# A nanobody against a bacterial DUF2019 domain-containing protein

The nanobody covered a mostly helical surface of its target, a bacterial DUF2019 domain-containing protein, where aromatic and aliphatic side chains lay among polar ones. All structures and binding outcomes here came from computation, and none was measured.

Target sequence: MTIDEIKIAYRMHATAHGKATMTGDYKAANRSHDELVALVPVMRSFGEAGTAALRELTEDADEAVVCWSATHLLASDEGKALGALEPLARKPGPIGFNAKMVIQQWKKGELPLP

Starting nanobody: EVQLQESGGGLVQAGGSLRLSCAASGSISSNYAMGWYRQAPGKQREVVAVISSSGTTDYVDSVKGRFTISRDNAKNTVYLQMNSLKPEDTAVYYCNVWRQPLYDFLEWGKGTLVTVSS

Folding the sequences together gives this model.
């Protein structure tokens, strides 16, 4: 898969996870979660191109895509990642709560990342 | 496998109070977040309140100041104290737990019905 194909797959699974989380469809959410987590080592194998792909994904229009990609970017580019997460964390709803919890767990050194 | 059991629902008049409990059977580490969702008739399930492993909370705007979420990590139990109840709070209330990063849901309970009469 090319890095562009990986970005498309990442966006698709993050969007699906966001929709499933809003409706409580936990089977769909967990499938999408597993696909997203599996893409991280693949993106990491591209080195800086993989990190750049995550940075681009943090600019997406879909807030679930932003939340997921910024979470995965934290270890590589904390400033960019937090810059994307903090506005989300101020919003009500599951995506905003997830962003808030990611920030809090990251600052405590307790956030498990792939 | 974690299994969740909600309790404490019932019929209450507007302005009244209820306390929901959700016990998780099985092993849950201190890394798990817990939360309450609700589903009103004909509506999608929505988040109500969430609590992190360290006790940080968040609420949907419509329940802020009226509902309080808390947890007892020793008992693997989350609570929802619901005060000043309104008819629009009528729903089946579900608890959930999930691992960090907070995107891997473990299971849903069967729910407990809360009915708030005018």

Numbering ran sequentially along each chain, without an antibody scheme. The binder's CDR2 began against target Phe97, Met101 and Gln104, while CDR3 reached from target Leu111 across to His17, Tyr26 and His33. Each round changed the binder and was compared with the baseline, the best design up to that point.

## Round 1: Pro101Tyr/Tyr103Asn

By the model's reckoning, Pro101Tyr/Tyr103Asn was a weaker binder than the baseline. In CDR3, Pro101 had rested on target Leu111, and Tyr103 on target His17, His33 and Asn98. The variant could not be placed reliably, so its contacts offered no explanation.

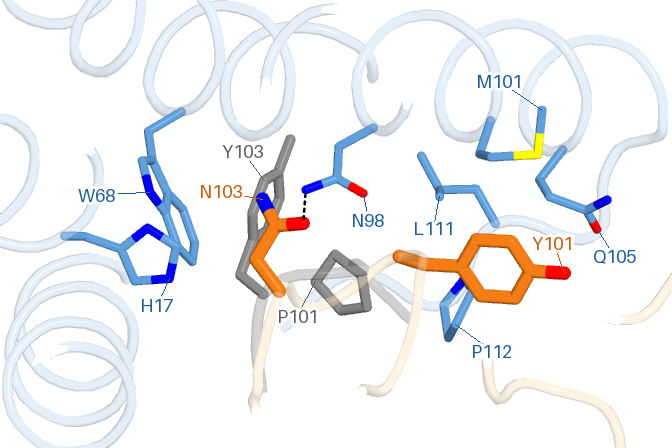
Pro101Tyr/Tyr103Asn near target His17, Asn98 and Leu111, with old side chains gray, new ones orange and target residues blue. The close-ups each come from a single predicted structure, whose polar contacts are dashed; the description keeps to bonds found in a majority of the models.

## Round 2: Thr56Ser/Leu102Lys

With Thr56Ser/Leu102Lys applied, predicted binding was greatly reduced. Thr56 in CDR2 had hydrogen-bonded to target Gln104, and Leu102 in CDR3 had leaned on target Asn98. Again no dependable pose emerged, though burying a lysine charge could have been costly.

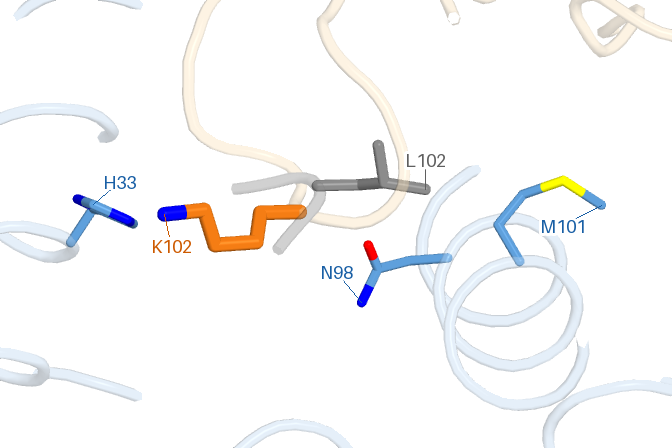
Leu102Lys beside target His33, Asn98 and Met101.

## Round 3: Tyr103Lys/Phe105Met

Our model estimated that Tyr103Lys/Phe105Met left binding about the same. Lys103 gave up the tyrosine's packing and only grazed target His33. Met105 in CDR3 lost target Thr21 but kept Tyr26, Ala29 and the backbone hydrogen bond to Asn30, suggesting that a flexible hydrophobe could replace the ring. The starting design remained the baseline.

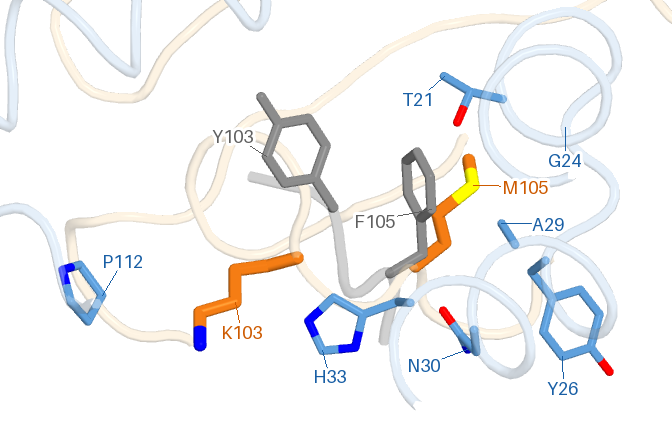
Tyr103Lys/Phe105Met near target Tyr26, Ala29 and His33.

## Round 4: Ser54Asp/Leu102Phe

Ser54Asp/Leu102Phe was expected to improve binding greatly. In CDR2, Ser54 had scarcely reached target Lys108, whereas Asp54 formed a salt bridge with it. Phe102 extended beyond the leucine's contact with target Asn98 into a pocket also lined by His17, Cys67, Trp68, Thr71 and Val102. Charge pairing and fuller packing both plausibly helped, and both substitutions were carried forward.

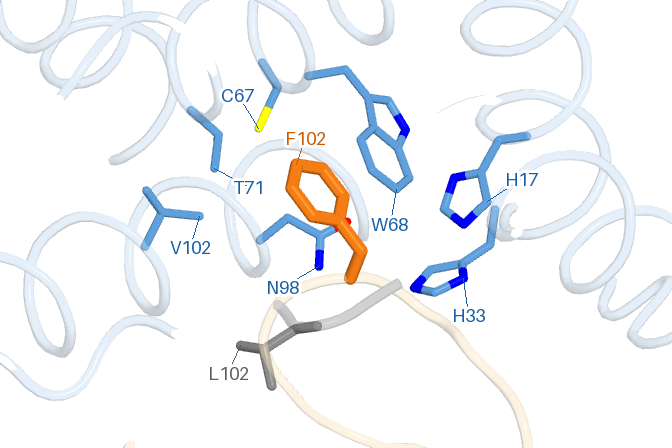
Leu102Phe among target Cys67, Trp68, Thr71 and Val102.

## Round 5: Thr56Ile/Gln100Ser

For Thr56Ile/Gln100Ser, predicted binding moved downward. Ile56 traded the threonine's contact with target Met101 and hydrogen bond to Gln104 for packing on Phe97. Ser100 in CDR3 lost the glutamine's faint contacts with target Met101 and Gln105. Binder Tyr103 also left target His17, so the cause stayed open.

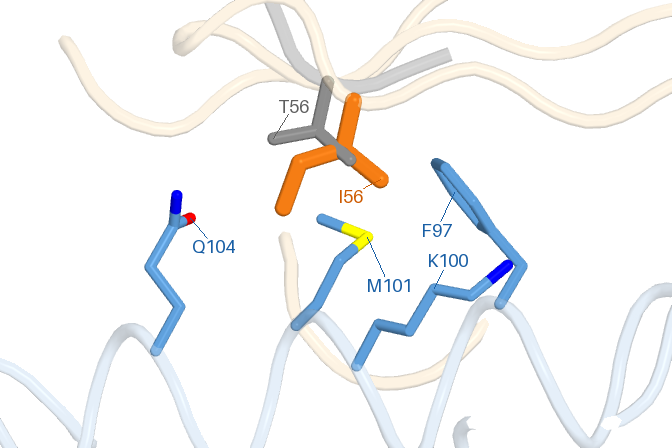
Thr56Ile near target Phe97, Met101 and Gln104.

## Round 6: Thr56Ser/Thr57Trp

The model rated Thr56Ser/Thr57Trp a far weaker binder than the baseline. Ser56 kept the hydrogen bond to target Gln104 but, lacking a methyl group, lost Met101. Trp57, like the threonine before it, only brushed target Phe97 and Lys100. These small contact changes did little to explain the drop.

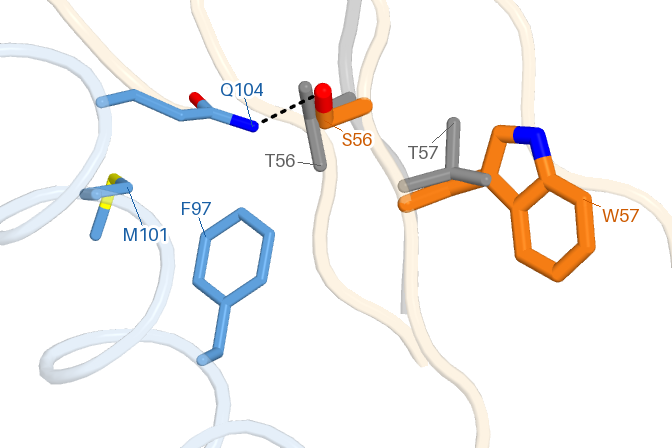
Thr56Ser/Thr57Trp near target Phe97, Met101 and Gln104.

## Round 7: Ser52Leu/Phe105Ser

With Ser52Leu/Phe105Ser applied, modelled binding fell sharply. Leu52 in CDR2 still met target Met101, but Ser105 lost the packing on target Tyr26 and Ala29 and the backbone bond to Asn30. The pose shifted, and the binder's framework Tyr37 left target Thr21, Thr23 and Gly24. The missing ring may have unseated this edge.

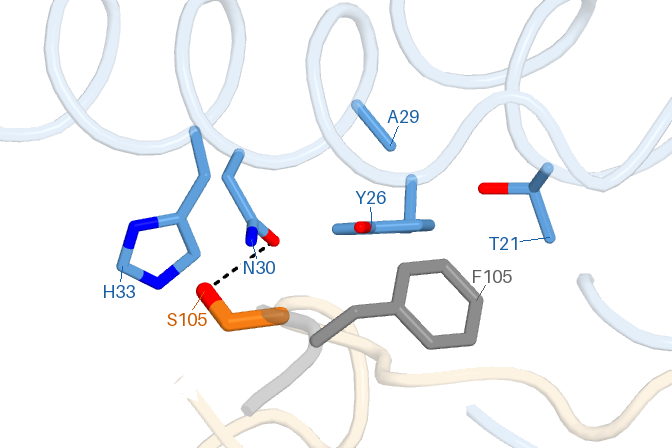
Phe105Ser beside target Tyr26, Ala29 and Asn30.

## Round 8: Asp58Asn/Tyr59Gln

Our model estimated that Asp58Asn/Tyr59Gln diminished binding. In CDR2, Asn58 kept the aspartate's contacts with target Gly93 and Phe97 and added a hydrogen bond to the Lys91 backbone. Gln59 skimmed the same target loop, where the tyrosine had made no lasting contact. Binder Phe102, however, lost target His17 and Cys67, perhaps outweighing those gains.

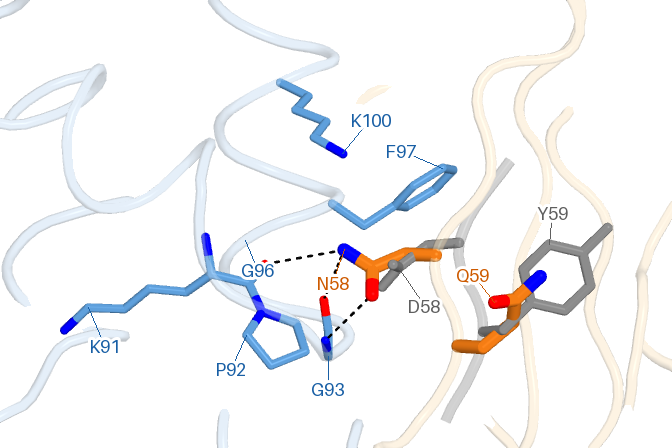
Asp58Asn/Tyr59Gln near target Lys91, Gly93 and Phe97.

## Round 9: Thr56Ile/Tyr103Pro

Thr56Ile/Tyr103Pro was expected to improve binding. Ile56 again gave up target Met101 and Gln104, this time lying against Phe97 and Lys100. Pro103 shed the tyrosine's contacts with target Pro94 and Asn98 but kept His17 and Thr21, including the backbone bond to His17. Since Thr56Ile had lost with another partner in round 5, proline may have helped by stiffening CDR3. Both joined the baseline.

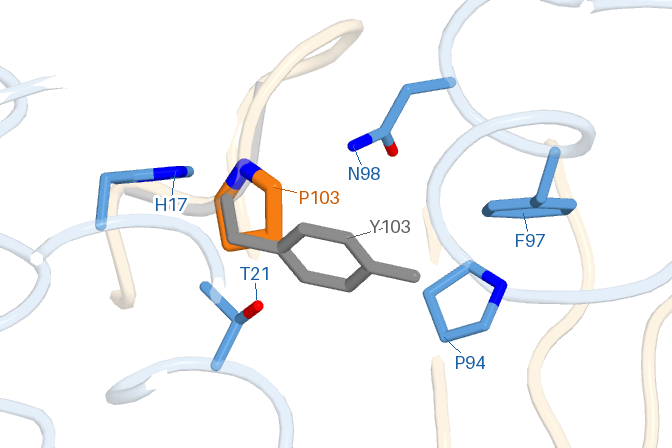
Tyr103Pro near target His17, Thr21 and Pro94.

## Round 10: Phe102Val/Pro103Phe

The predicted direction for Phe102Val/Pro103Phe was downward. The valine reached only target Trp68 and Asn98, leaving much of the pocket unfilled. Phe103 gained target Pro94 and Asn98 and lost packing on His17. A ring one position along apparently did not compensate.

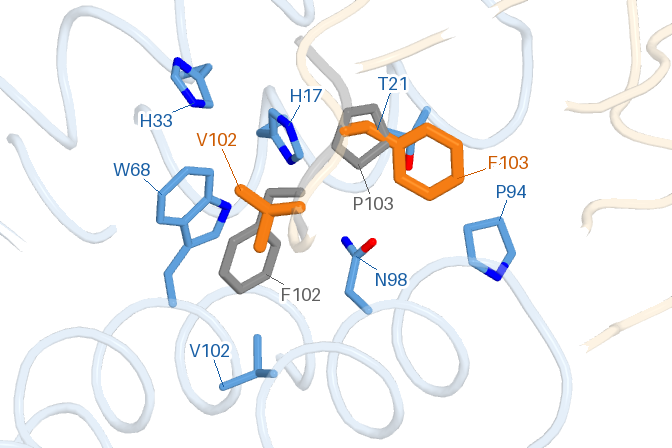
Phe102Val/Pro103Phe near target Trp68, Pro94 and Asn98.

## Round 11: Asp54Leu/Phe105Gln

By the model's reckoning, Asp54Leu/Phe105Gln bound far more weakly than the baseline. Leu54 still touched target Gln104 but could not pair with Lys108. The new glutamine kept the backbone bond to target Asn30 while losing Tyr26 and Ala29. Either the lost salt bridge or the lost nonpolar packing could have been responsible.

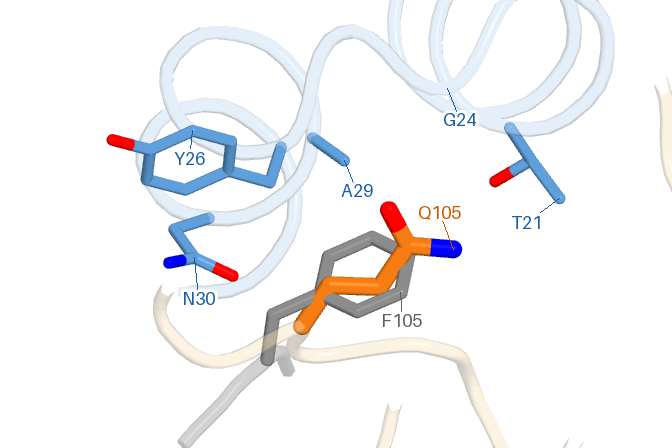
Phe105Gln beside target Tyr26, Ala29 and Asn30.

## Round 12: Gln100Pro/Asp104Tyr

With Gln100Pro/Asp104Tyr applied, predicted binding was enhanced. Pro100 preserved the contact with target Met101 and may have further stiffened CDR3. Asp104 had touched target His33 while sitting close to the similarly charged Asp34. Tyr104 removed that likely repulsion and packed against target Asn30 as well as His33. Framework Arg45 gained hydrogen bonds to the target backbone at Thr23 and Gly24. Both substitutions were kept.

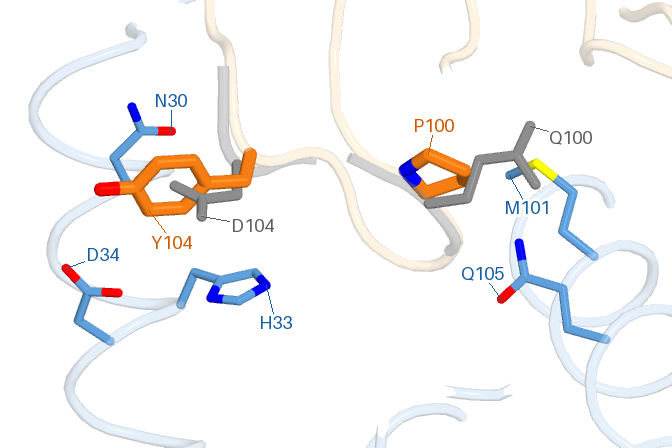
Gln100Pro/Asp104Tyr near target His33, Asp34 and Met101.

## Round 13: Phe102Lys/Tyr104Trp

Our model estimated that Phe102Lys/Tyr104Trp greatly diminished binding. Lys102 stayed in the pocket and hydrogen-bonded to target Asn98, but lost Val102. Trp104 kept the tyrosine's packing and added a hydrogen bond to target Asp34. The new bonds probably could not pay for burying a charge with no acidic partner.

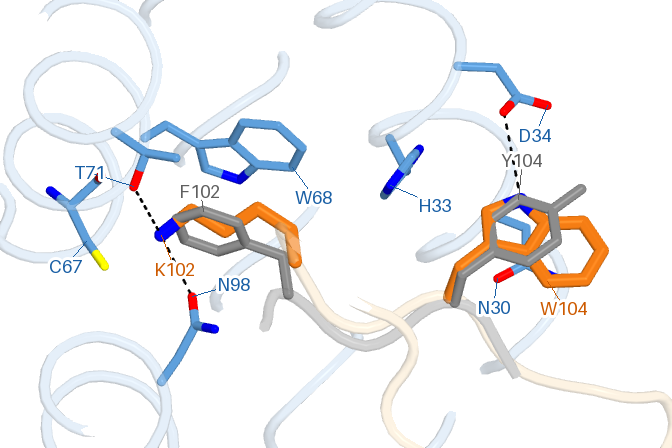
Phe102Lys/Tyr104Trp near target Asp34, Trp68 and Asn98.

## Round 14: Phe102Leu/Phe105Leu

Phe102Leu/Phe105Leu was expected to weaken binding severely. Leu102 gained a backbone bond to target His33 but lost packing on Cys67 and Asn98. Leu105 kept target Tyr26 and exchanged Thr21 and Ala29 for Gly24. Both sites remained hydrophobic, so shape and reach seemed to matter too.

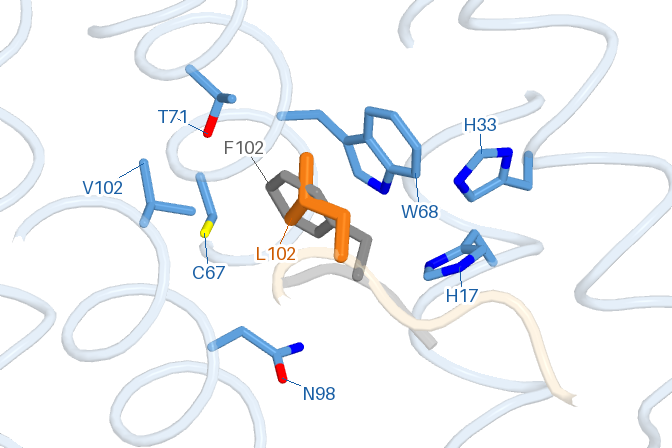
Phe102Leu among target Cys67, Trp68 and Asn98.

## Round 15: Pro103Met/Tyr104Trp

For Pro103Met/Tyr104Trp, predicted binding moved neither way, and the baseline stood. Met103 kept the backbone bond to target His17 while its packing moved from His17 to Pro94. Trp104 again bonded to target Asp34. Its apparent tolerance here pointed toward Lys102 as the problem in round 13.

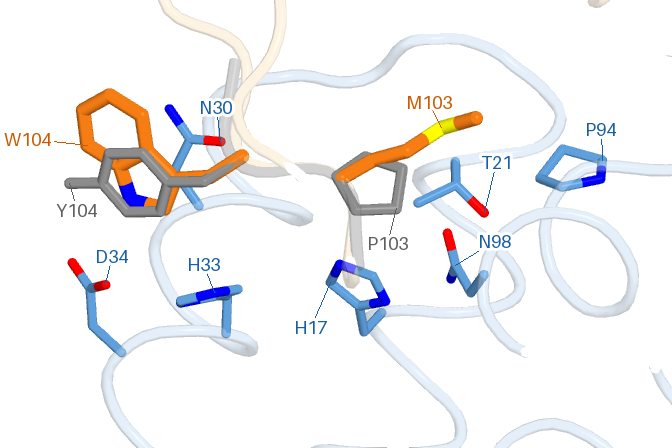
Pro103Met/Tyr104Trp near target His17, Asp34 and Pro94.

## Round 16: Thr57Asp/Phe102Trp

The model judged Thr57Asp/Phe102Trp a weaker binder than the baseline. Position 57 remained marginal to target Phe97. Trp102 gained target His17 and a hydrogen bond to Thr71 but lost Val102. The larger ring may have fitted less well, although the added charge could also have contributed.

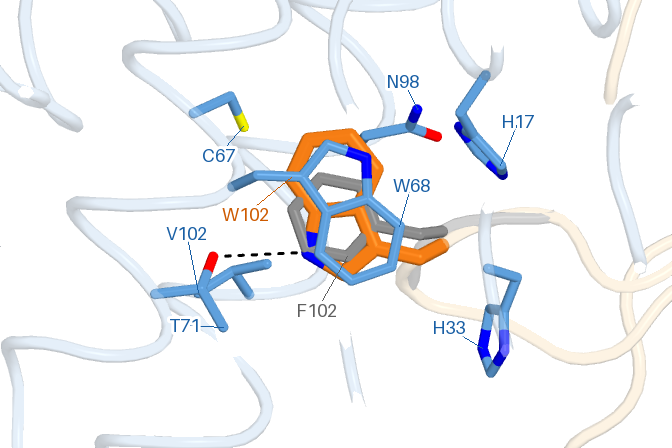
Phe102Trp among target His17, Trp68 and Thr71.

## Round 17: Asp58Gln/Phe102Met

With Asp58Gln/Phe102Met applied, modelled binding was maintained, and the baseline was unchanged. Gln58 moved its hydrogen bond from the backbone of target Gly93 to that of Lys91 and added packing on Pro92. Met102 retained only target Cys67 and Trp68. The contacts did not explain why this smaller footprint was tolerated.

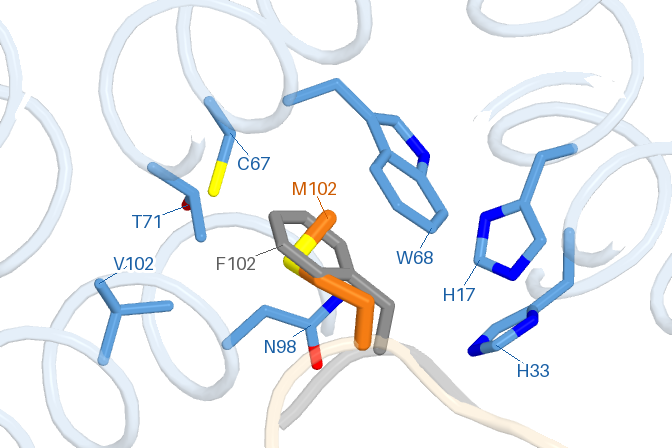
Phe102Met beside target Cys67 and Trp68.

## Round 18: Asp54Tyr/Phe102Tyr

Our model estimated that Asp54Tyr/Phe102Tyr diminished binding. Tyr54 replaced the salt bridge to target Lys108 with packing and bonded to Glu110 instead of Gln104. Tyr102 kept the pocket contacts and added hydrogen bonds to target Thr71 and the Cys67 and Trp68 backbone. These perhaps failed to offset the lost charge pair or the burial of a hydroxyl.

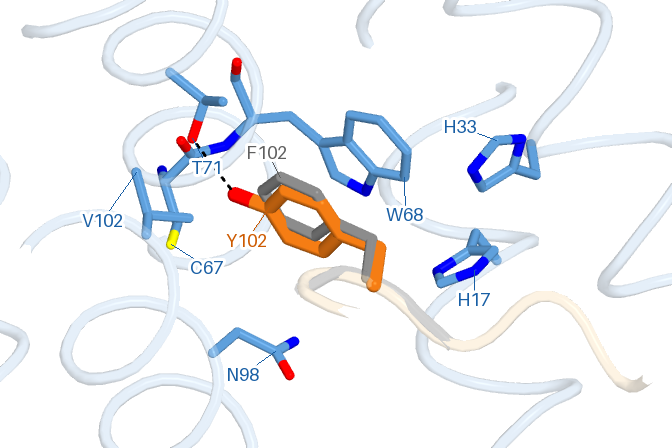
Phe102Tyr among target Cys67, Trp68 and Thr71.

## Round 19: Phe102Tyr/Pro103Gly

Phe102Tyr/Pro103Gly was expected to weaken binding greatly. Tyr102 now lost target Cys67, Asn98 and Val102, while gaining His33 and a backbone bond to His17. Gly103 lost the proline's packing and its bond to target His17. Because the tyrosine had stayed seated beside proline in round 18, glycine's flexibility plausibly loosened the loop.

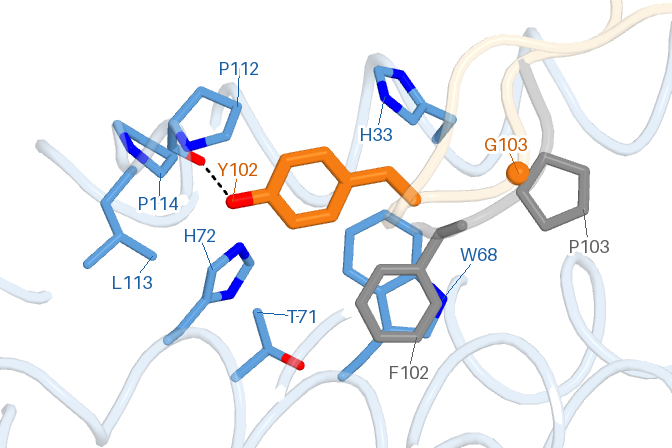
Phe102Tyr/Pro103Gly near target His33, Trp68 and Thr71.

## The resulting design

The best design came from round 12 and carried Ser54Asp/Thr56Ile/Gln100Pro/Leu102Phe/Tyr103Pro/Asp104Tyr. It was predicted to bind far better than the start, with a confidently modelled interface.

Final nanobody: EVQLQESGGGLVQAGGSLRLSCAASGSISSNYAMGWYRQAPGKQREVVAVISSDGITDYVDSVKGRFTISRDNAKNTVYLQMNSLKPEDTAVYYCNVWRPPFPYFLEWGKGTLVTVSS

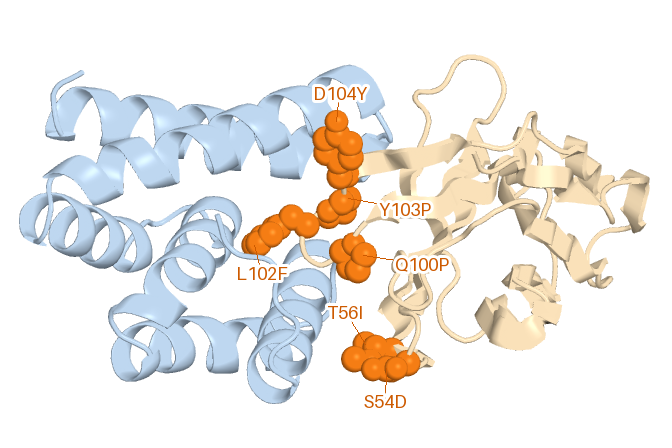
The final complex, with the target pale blue, the binder pale orange and side chains that differ from the start as orange spheres.

## What this target wants from a binder

Substitutions were always paired, so preferences at single positions were inferred. The predictions favored an uncharged hydrophobe at binder position 102, in the target pocket around Cys67, Trp68 and Asn98. Phenylalanine served best and methionine was tolerated in one pairing, while lysine, valine, leucine, tryptophan and tyrosine appeared in weaker designs. Binder position 105 likewise suited phenylalanine or possibly methionine against target Tyr26 and Ala29, rather than serine, glutamine or leucine.

Elsewhere in CDR3, the predictions favored prolines at 100 and 103, avoidance of glycine at 103, and a neutral aromatic at 104 instead of an acid near target Asp34. In CDR2, they favored aspartate at 54 opposite target Lys108, with isoleucine at 56 acceptable in the right context. Binder Val50 and Trp98 covered target Phe97, and framework Tyr37, Arg45 and Val47 held the target stretch from Thr21 to Gly24, though none was varied. Extra hydrogen bonds alone did not reliably improve predicted binding, and the predictions favored preserving the salt bridge and the nonpolar fit.